The target, an archaeal HTH hxlR-type domain-containing protein: MTSNCNPTYGGVDDILELLTKSKSLHILMVMDRKNKPLRFSDLKKLVDSSSTTISRRLKELEAHGLVTRTVIGGVGNMSEYSITSDTKSLSPIIQSLFDWVEKRSKE

The starting design, a minibinder of 70 residues: SLRALLRKLKRRVERLLAKYGTEEDKEDFEDFMGYFGDDIEALSEEAVEEQIDFMEDLMKEIIKRVEANQ

The predicted pose of the binder on its target:
């Protein structure tokens, strides 16, 4: 019978480390709520953070497969950002956490 | 023009990076700029505006840190 260490605990640790960085979760929630591709400038306004923080978080989220960057129109390197299918499957969990926190604050 | 402003800001940011930039500052700049072509005239107006915003924020962060270290 196979008996292994469950690598899922390490995977949960890795994703939580990413999600708890400043603005990571907020970026994902904004993108999920808007449910359409967003430009860098849109994200900066919606998240209300510095350009360097937003850029750094997007790079990290992209590297982990949660966000994708698409060049639009070809000319001038106009880019849009979208959540991936991995993030879409994560969205109900994120929404549940938000709802849970909101319910606690009413007490 | 916005392109003329971008050229000036880019030059100033590059000088600030050379003189005061940390490795993290330089990496942030290179990563952000790597998504764009090198020809400012070929950039869309939206891309120019995004680069201007990034340059201004990076400059502010560097200057604020330098002033805190006086």
């Amino acid at each position: 019978m196979t008996s292994n260490c469950n690598p899922t605990y390490g995977g949960v640790d890795d994703i939580l480390e990413l999600l708890t960085k400043s603005k990571s979760l907020h970026i994902l929630m904004v993108m999920d709520r808007k449910n359409k591709p967003l430009r860098f400038s849109d994200l900066k306004k919606l998240v209300d953070s510095s350009s360097t923080t937003i850029s750094r978080r997007l790079k990290e989220l992209e590297a982990h497969g949660l966000v994708t960057r698409t060049v639009i129109g070809g000319v001038g390197n106009m880019s849009e950002y979208s959540i991936t299918s991995d993030t879409k499957s994560l969205s109900p969990i994120i929404q549940s956490l938000f709802d849970w926190v909101e319910k606690r604050s009413k007490e | 023009s916005l392109r003329a402003l971008l050229r000036k800001l880019k030059r100033r940011v590059e000088r600030l990076l050379a003189k005061y930039g940390t490795e993290e500052d330089k990496e942030d700049f290179e990563d952000f700029m790597g998504y764009f072509g090198d020809d400012i005239e070929a950039l869309s107006e939206e891309a120019v505006e995004e680069q201007i915003d990034f340059m201004e924020d990076l400059m502010k962060e560097i200057i604020k840190r330098v002033e805190a270290n006086q």

Let's begin with the site. The target offered an aromatic ring at Phe40, small hydroxyl-bearing side chains at Ser41, Ser50, Ser51 and Thr52, and positive charges at Lys44, Arg56, Lys59 and Arg69. The binder laid its second and third helices across this surface, while the loop joining them approached target Gly76.

Every structure and binding effect you will meet here was computed, and none was measured. A script chose the changes and applied each set to the working design, meaning the best one up to that point.

## Step 1: Position 42

We start in the binder's loop with p.Ala42Tyr. The alanine's backbone had formed a hydrogen bond with the backbone of target Gly76. The predicted effect was neutral, and the starting design stayed in place. Tyrosine lacked that bond and only grazed target Asn77, which suggested that this loop contact contributed little.

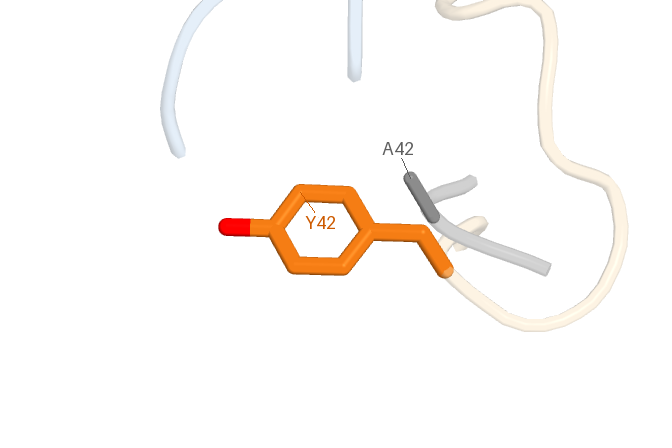
The change p.Ala42Tyr, with the old side chain gray and the new one orange; target residues, blue in the close-ups, were too distant to be drawn here. The close-ups each come from a single predicted structure, whose polar contacts are dashed; the text goes by what most predictions agree on, which may be fewer bonds.

## Step 2: Position 58

In the third helix, p.Leu58His replaced a leucine that rested against target Thr52. The design ranked worse, so leucine stayed. No reliable binding arrangement emerged, but a polar ring may have been a poor substitute for a greasy side chain beside threonine's methyl group.

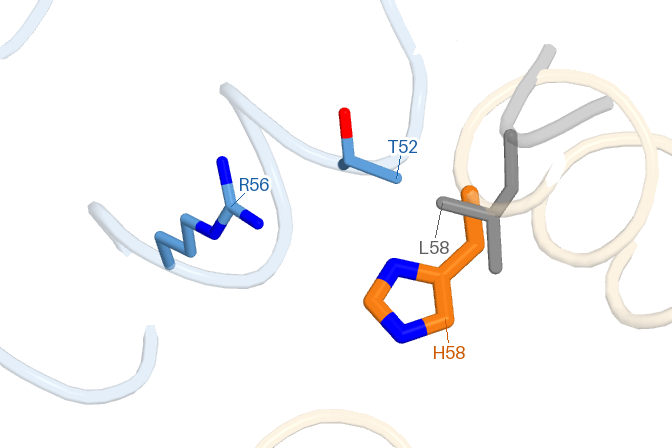
The change p.Leu58His beside target Thr52 and Arg56.

## Step 3: Position 28

Next came p.Asp28Tyr in the second helix, where aspartate lay against target Arg56 and formed a salt bridge with it. Predicted affinity fell sharply, and the change was dropped. The binder could no longer be placed with confidence. Tyrosine's long, rigid side chain may have fitted badly, though this step alone could not separate shape from the loss of charge.

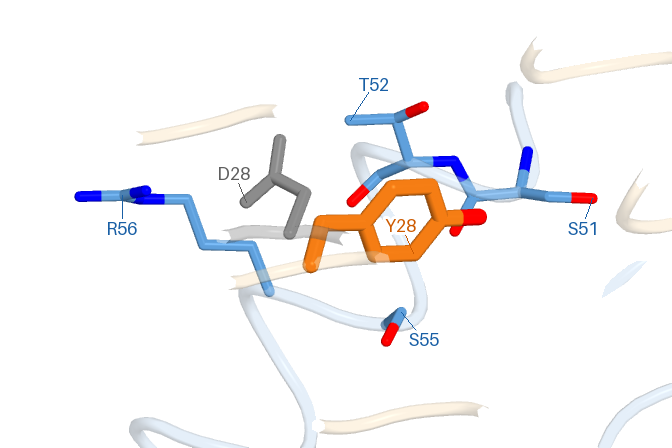
The change p.Asp28Tyr with target Ser51, Thr52, Ser55 and Arg56.

## Step 4: Position 47

With p.Ala47Arg, a long, charged side chain replaced a third-helix alanine that only brushed target Gly76 and Asn77. Computed binding went down steeply, and alanine was retained. The geometry of the complex was uncertain. Arginine perhaps crowded the target's loop, or brought unwelcome positive charge to an already basic surface.

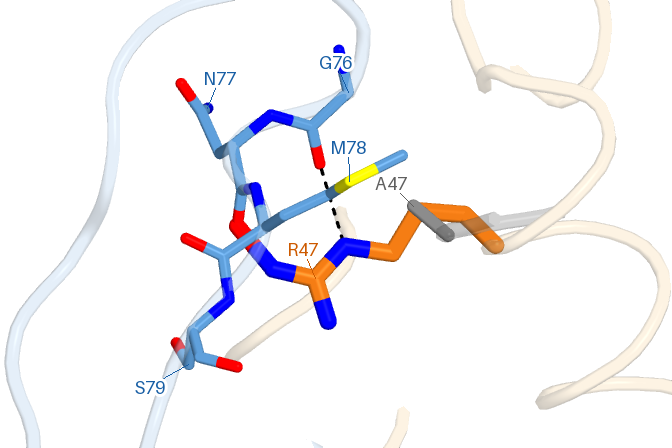
The change p.Ala47Arg near target Gly76, Asn77, Met78 and Ser79.

## Step 5: Position 36

Back in the binder's loop, p.Phe36Tyr added a hydroxyl to a ring that skimmed target Gly76 and Asn77. The design ranked about the same and was not adopted. Tyrosine kept a faint contact with Asn77, and binder Glu46 settled against target Arg39. Apparently the hydroxyl found nothing useful to do.

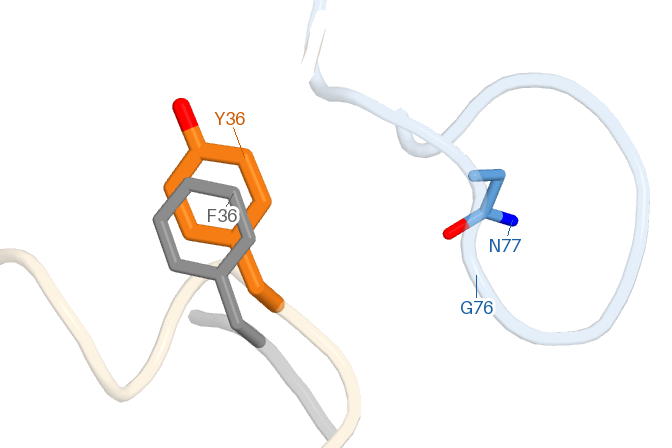
The change p.Phe36Tyr beside target Gly76 and Asn77.

## Step 6: Positions 36, 46 and 61

Now consider p.Phe36Leu/p.Glu46Asp/p.Glu61Leu. Binder Phe36 had lightly touched target Gly76 and Asn77. In the third helix, Glu46 had leaned on target Met78, and Glu61 had hydrogen-bonded to target Ser50 and Thr52. The predicted effect was strongly negative, and the set was discarded. There was no dependable structure to inspect. Leucine could not have supplied Glu61's hydrogen bonds, but any of the changes might have contributed.

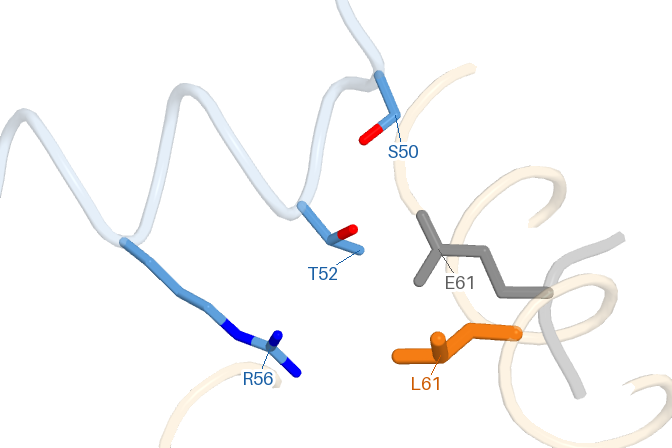
The change p.Glu61Leu with target Ser50, Thr52 and Arg56.

## Step 7: Position 54

The change p.Phe54Leu removed a third-helix ring that covered target Ser51 and Thr52. Predicted affinity fell, so phenylalanine remained. Leucine met target Phe40 instead, while binder Phe32 shifted from Phe40 to target Ser55 and binder Asp25 paired with target Arg56. The broader ring probably supported a better fit than this rearranged packing did.

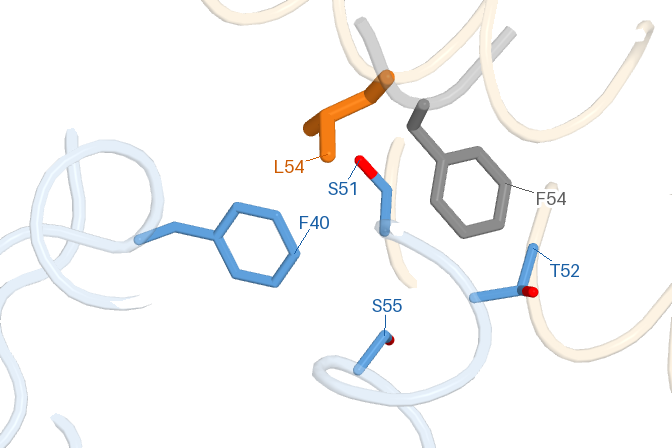
The change p.Phe54Leu among target Phe40, Ser51, Thr52 and Ser55.

## Step 8: Position 35

At the end of the second helix, p.Tyr35Gln replaced a tyrosine that lay against target Arg69. The variant ranked better and became the working design. Glutamine preserved that contact and added hydrogen bonds to target Ser79 and Tyr81. Elsewhere, binder Glu46 met target Arg39, and the backbone bond to target Gly76 passed from binder Ala42 to Gly37. A flexible amide seemed well suited to the hydroxyls on the target's strands.

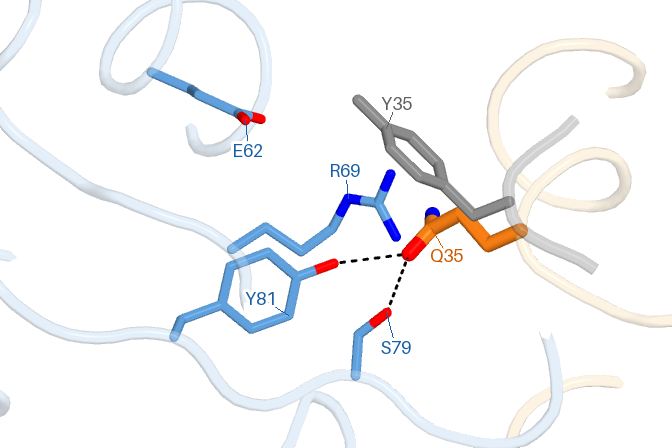
The change p.Tyr35Gln with target Glu62, Arg69, Ser79 and Tyr81.

## Step 9: Position 61

Then p.Glu61Ser shortened the glutamate that touched target Thr52 and hydrogen-bonded to both it and Ser50. Computed binding went down, and glutamate was kept. Serine made no lasting contact with the target. Binder Ala47 reached target Met78, while binder Gly37 lost its backbone bond. Although serine can form hydrogen bonds, it was probably too short to span this gap.

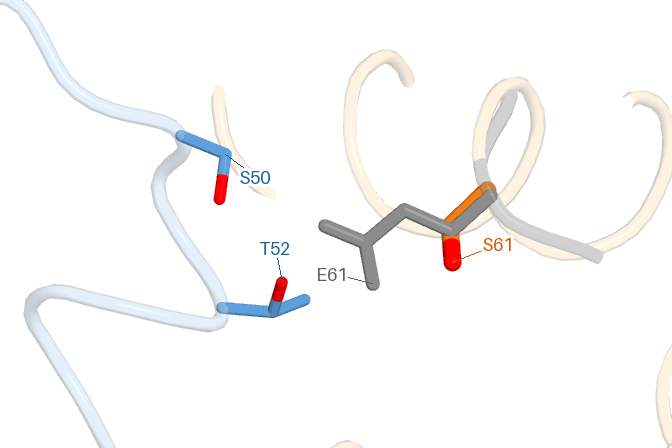
The change p.Glu61Ser opposite target Ser50 and Thr52.

## Step 10: Position 57

One helical turn away came p.Asp57Phe. The aspartate had formed a salt bridge with target Lys44, nestled against Ser50 and Ser51, and hydrogen-bonded to Ser51's backbone and side chain. This design ranked far worse and was set aside. Its placement on the target was unresolved, but a bulky nonpolar ring plausibly left those polar groups without a partner.

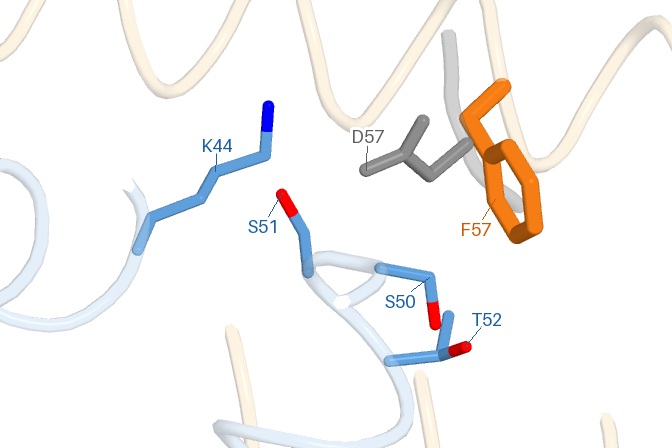
The change p.Asp57Phe with target Lys44, Ser50, Ser51 and Thr52.

## Step 11: Positions 28, 49 and 53

The combination p.Asp28Leu/p.Glu49Lys/p.Asp53Ser involved both contacting helices. Binder Asp28 had paired with target Arg56, Glu49 had no stable partner on the target, and Asp53 had just reached target Lys44 and Ser51. Predicted affinity rose, and all three changes entered the working design.

Leu28 fitted against target Thr52, Ser55 and Arg56, Ser53 hydrogen-bonded to target Ser51, and Lys49 remained unengaged. Binder Asp31 moved its salt bridge from target Lys59 to Arg69, while binder Asp57 lost its bridge to target Lys44. New packing and hydrogen bonding may have outweighed the lost charge pairs, though no single change could take the credit.

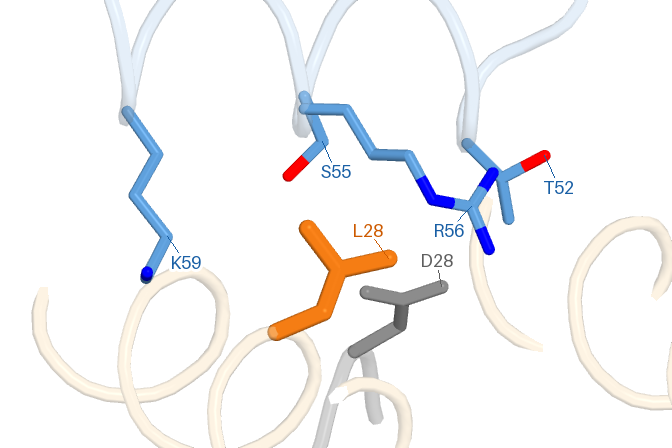
The change p.Asp28Leu with target Thr52, Ser55, Arg56 and Lys59.

## Step 12: Position 42

In the loop, p.Ala42Leu enlarged an alanine that by now only grazed target Val75 and Gly76. Computed binding held about level, and alanine stayed. Leucine made the same glancing contacts, so its extra nonpolar surface probably went unused.

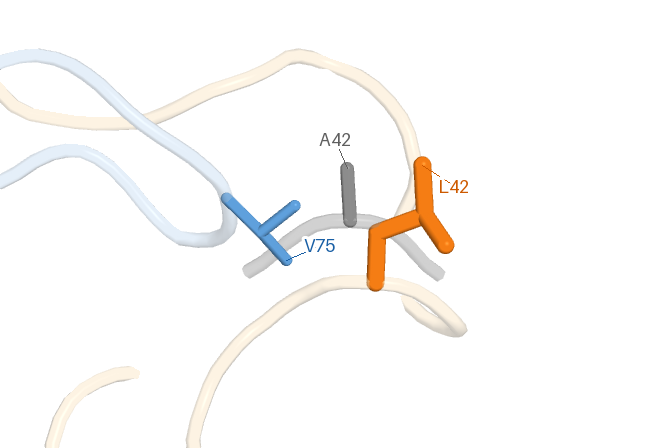
The change p.Ala42Leu near target Val75.

## Step 13: Positions 24, 28 and 36

Next was p.Glu24Arg/p.Leu28Phe/p.Phe36Tyr. Binder Glu24, in the second helix, had formed a salt bridge with target Arg56. Leu28 had covered target Thr52, Ser55 and Arg56, and Phe36 had rested on target Met78. The predicted effect was negative, leaving the working design unchanged.

Phe28 kept leucine's partners, but neither Arg24 nor Tyr36 held a contact, and binder Asp31 swung back from target Arg69 to Lys59. Reversing a charge beside Arg56 was a plausible cost, although it was never tested alone.

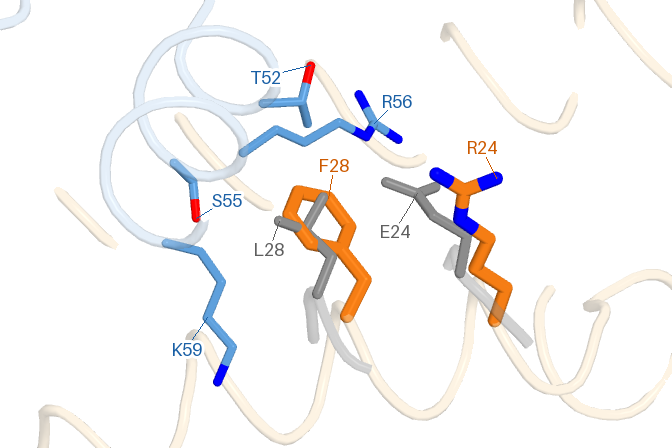
The changes p.Leu28Phe/p.Glu24Arg with target Thr52, Ser55, Arg56 and Lys59.

## Step 14: Position 50

The change p.Glu50Asp trimmed one methylene from a third-helix acid that lay against target Phe40 and Ser41 and hydrogen-bonded to Ser41. Computed binding went up, and Asp50 joined the working design. Aspartate kept the packing without those hydrogen bonds, while binder Glu46 gained packing against target Ser41 and binder Asp57 against target Thr52. Perhaps the shorter side chain let the helix sit more snugly, but other packing was lost, and the contacts did not fully explain the gain.

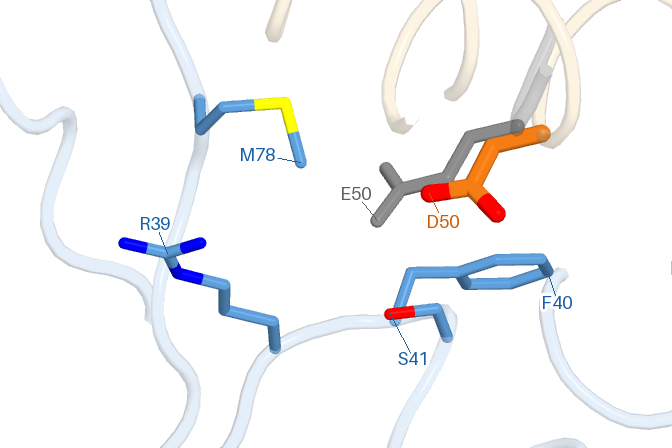
The change p.Glu50Asp among target Arg39, Phe40, Ser41 and Met78.

## Step 15: Positions 35, 46 and 50

With p.Gln35Trp/p.Glu46Tyr/p.Asp50Leu, three polar residues became more hydrophobic. Binder Gln35 had touched target Ser79 and hydrogen-bonded to Tyr81. Glu46 had paired with target Arg39, hydrogen-bonded to Ser41 and met Met78, while Asp50 had sat against target Phe40 and Ser41. Predicted affinity fell a long way, and none was kept. No trustworthy arrangement was found; added bulk and lost polar partners were both possible causes.

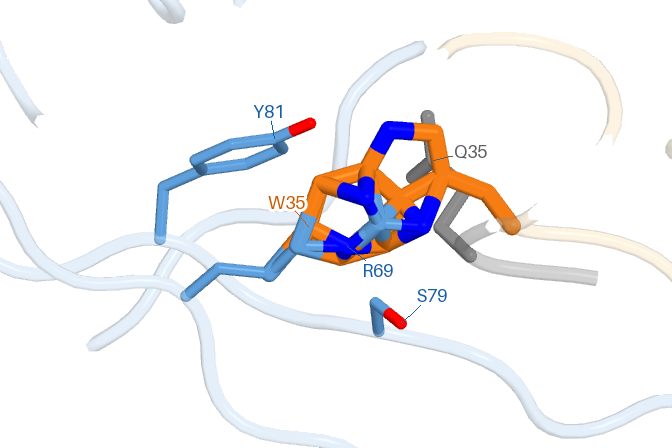
The change p.Gln35Trp with target Arg69, Ser79 and Tyr81.

## Step 16: Positions 32, 35 and 57

Then came p.Phe32Ile/p.Gln35Phe/p.Asp57Leu. Binder Phe32 had pressed against target Phe40, Gln35 had engaged target Ser79 and Tyr81, and Asp57 had hydrogen-bonded to target Ser51's backbone while touching Thr52. The variant ranked much worse and was dropped. Its binding geometry was unclear. The result echoed the earlier hydrophobic replacement of Asp57, though losing the aromatic contact or the amide could also have mattered.

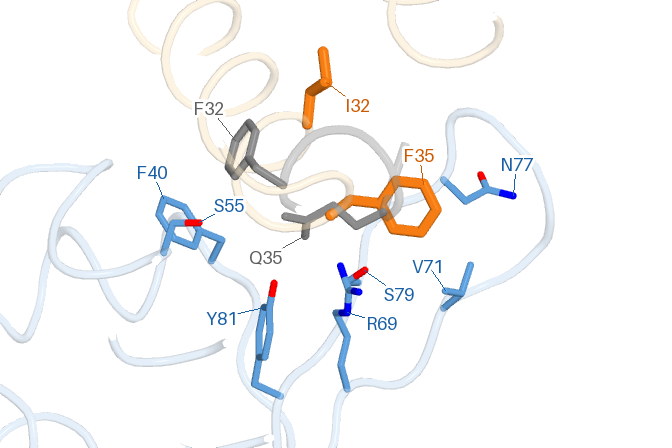
The changes p.Gln35Phe/p.Phe32Ile with target residues including Phe40, Arg69, Ser79 and Tyr81.

## Step 17: Position 36

Here p.Phe36Tyr returned on its own, with the phenylalanine now lying against target Met78. Predicted affinity hardly moved, and phenylalanine stayed. Tyrosine preserved the contact, and binder Glu27 gained a salt bridge to target Lys59. The shared ring appeared to do the work, with little help from the hydroxyl.

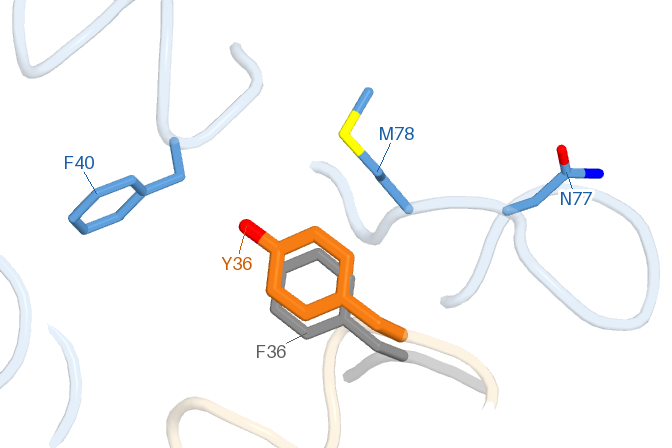
The change p.Phe36Tyr near target Phe40, Asn77 and Met78.

## Step 18: Positions 35, 50 and 51

The set p.Gln35Phe/p.Asp50Met/p.Gln51Met replaced the amide bonded to target Tyr81, the acid against target Phe40 and Ser41, and a glutamine with no consistent target contact. Computed binding went down by a large margin, so the working design stood. Phe35 lay on target Arg69 without the Tyr81 bond, Met50 retained aspartate's neighbours, and Met51 remained unengaged. Binder Glu46 also lost its packing against target Ser41. Nonpolar contact seemed a poor substitute here, though the individual effects could not be separated.

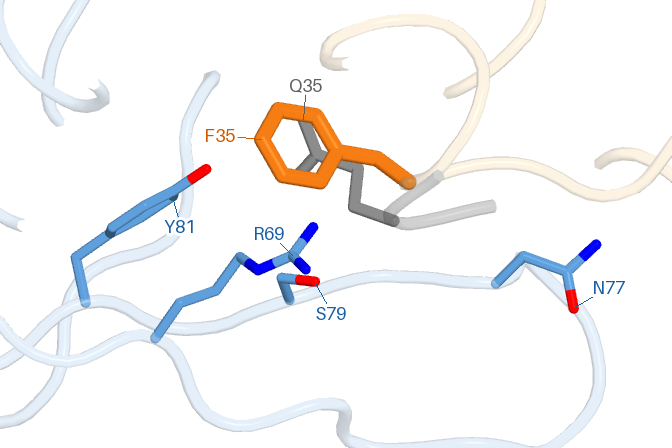
The change p.Gln35Phe with target Arg69, Asn77, Ser79 and Tyr81.

## Step 19: Position 42

The change p.Ala42Leu came up again, with alanine still skimming target Val75 and Gly76. The ranking was essentially unchanged, and leucine was not carried forward. This time its backbone hydrogen-bonded to that of Gly76, again suggesting that the bond counted for little.

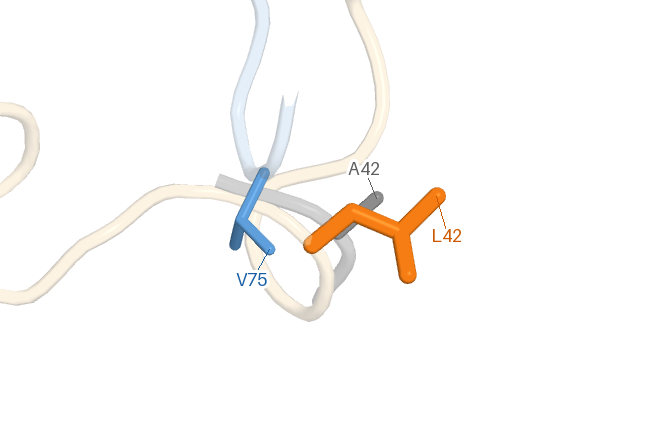
The change p.Ala42Leu beside target Val75.

## What the predictions favored

The best design overall emerged from step 14 and carried p.Asp28Leu/p.Tyr35Gln/p.Glu49Lys/p.Glu50Asp/p.Asp53Ser. It ranked far better than the start, with a confidently predicted interface.

Its sequence: SLRALLRKLKRRVERLLAKYGTEEDKELFEDFMGQFGDDIEALSEEAVKDQISFMEDLMKEIIKRVEANQ

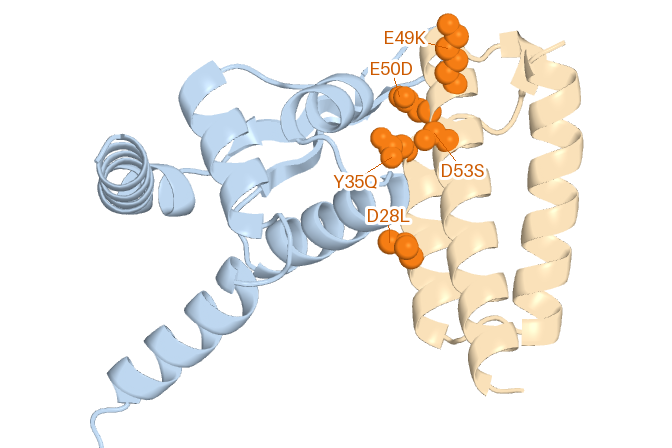
The whole final complex, with the target pale blue, the binder pale orange and the side chains that differ from the start as orange spheres.

So what did this target want from a binder? The predictions favored a compact hydrophobic centre, with binder Leu28, Phe54 and Leu58 gathered around target Thr52, and binder Phe32 against target Phe40. Shape seemed to matter: phenylalanine outranked leucine at 54, whereas at 28 leucine belonged to an improved combination and aromatic rings appeared only in designs that ranked worse.

Around that centre, they favored polar side chains of suitable reach: glutamine at 35 for target Ser79 and Tyr81, a short acid at 50 beside target Ser41, aspartate at 57 for target Ser51's backbone, and a long glutamate at 61 for target Thr52 and Arg56. Binder Asp31, Glu46 and Ser53 met target Arg69, Arg39 and Ser51 respectively, although their contributions were never isolated.

The single changes at binder loop positions 36 and 42 made little difference. The predictions argued against arginine at 47, histidine at 58 and serine at 61, and against trading the polar contacts, especially at 35 and 57, for hydrophobic bulk.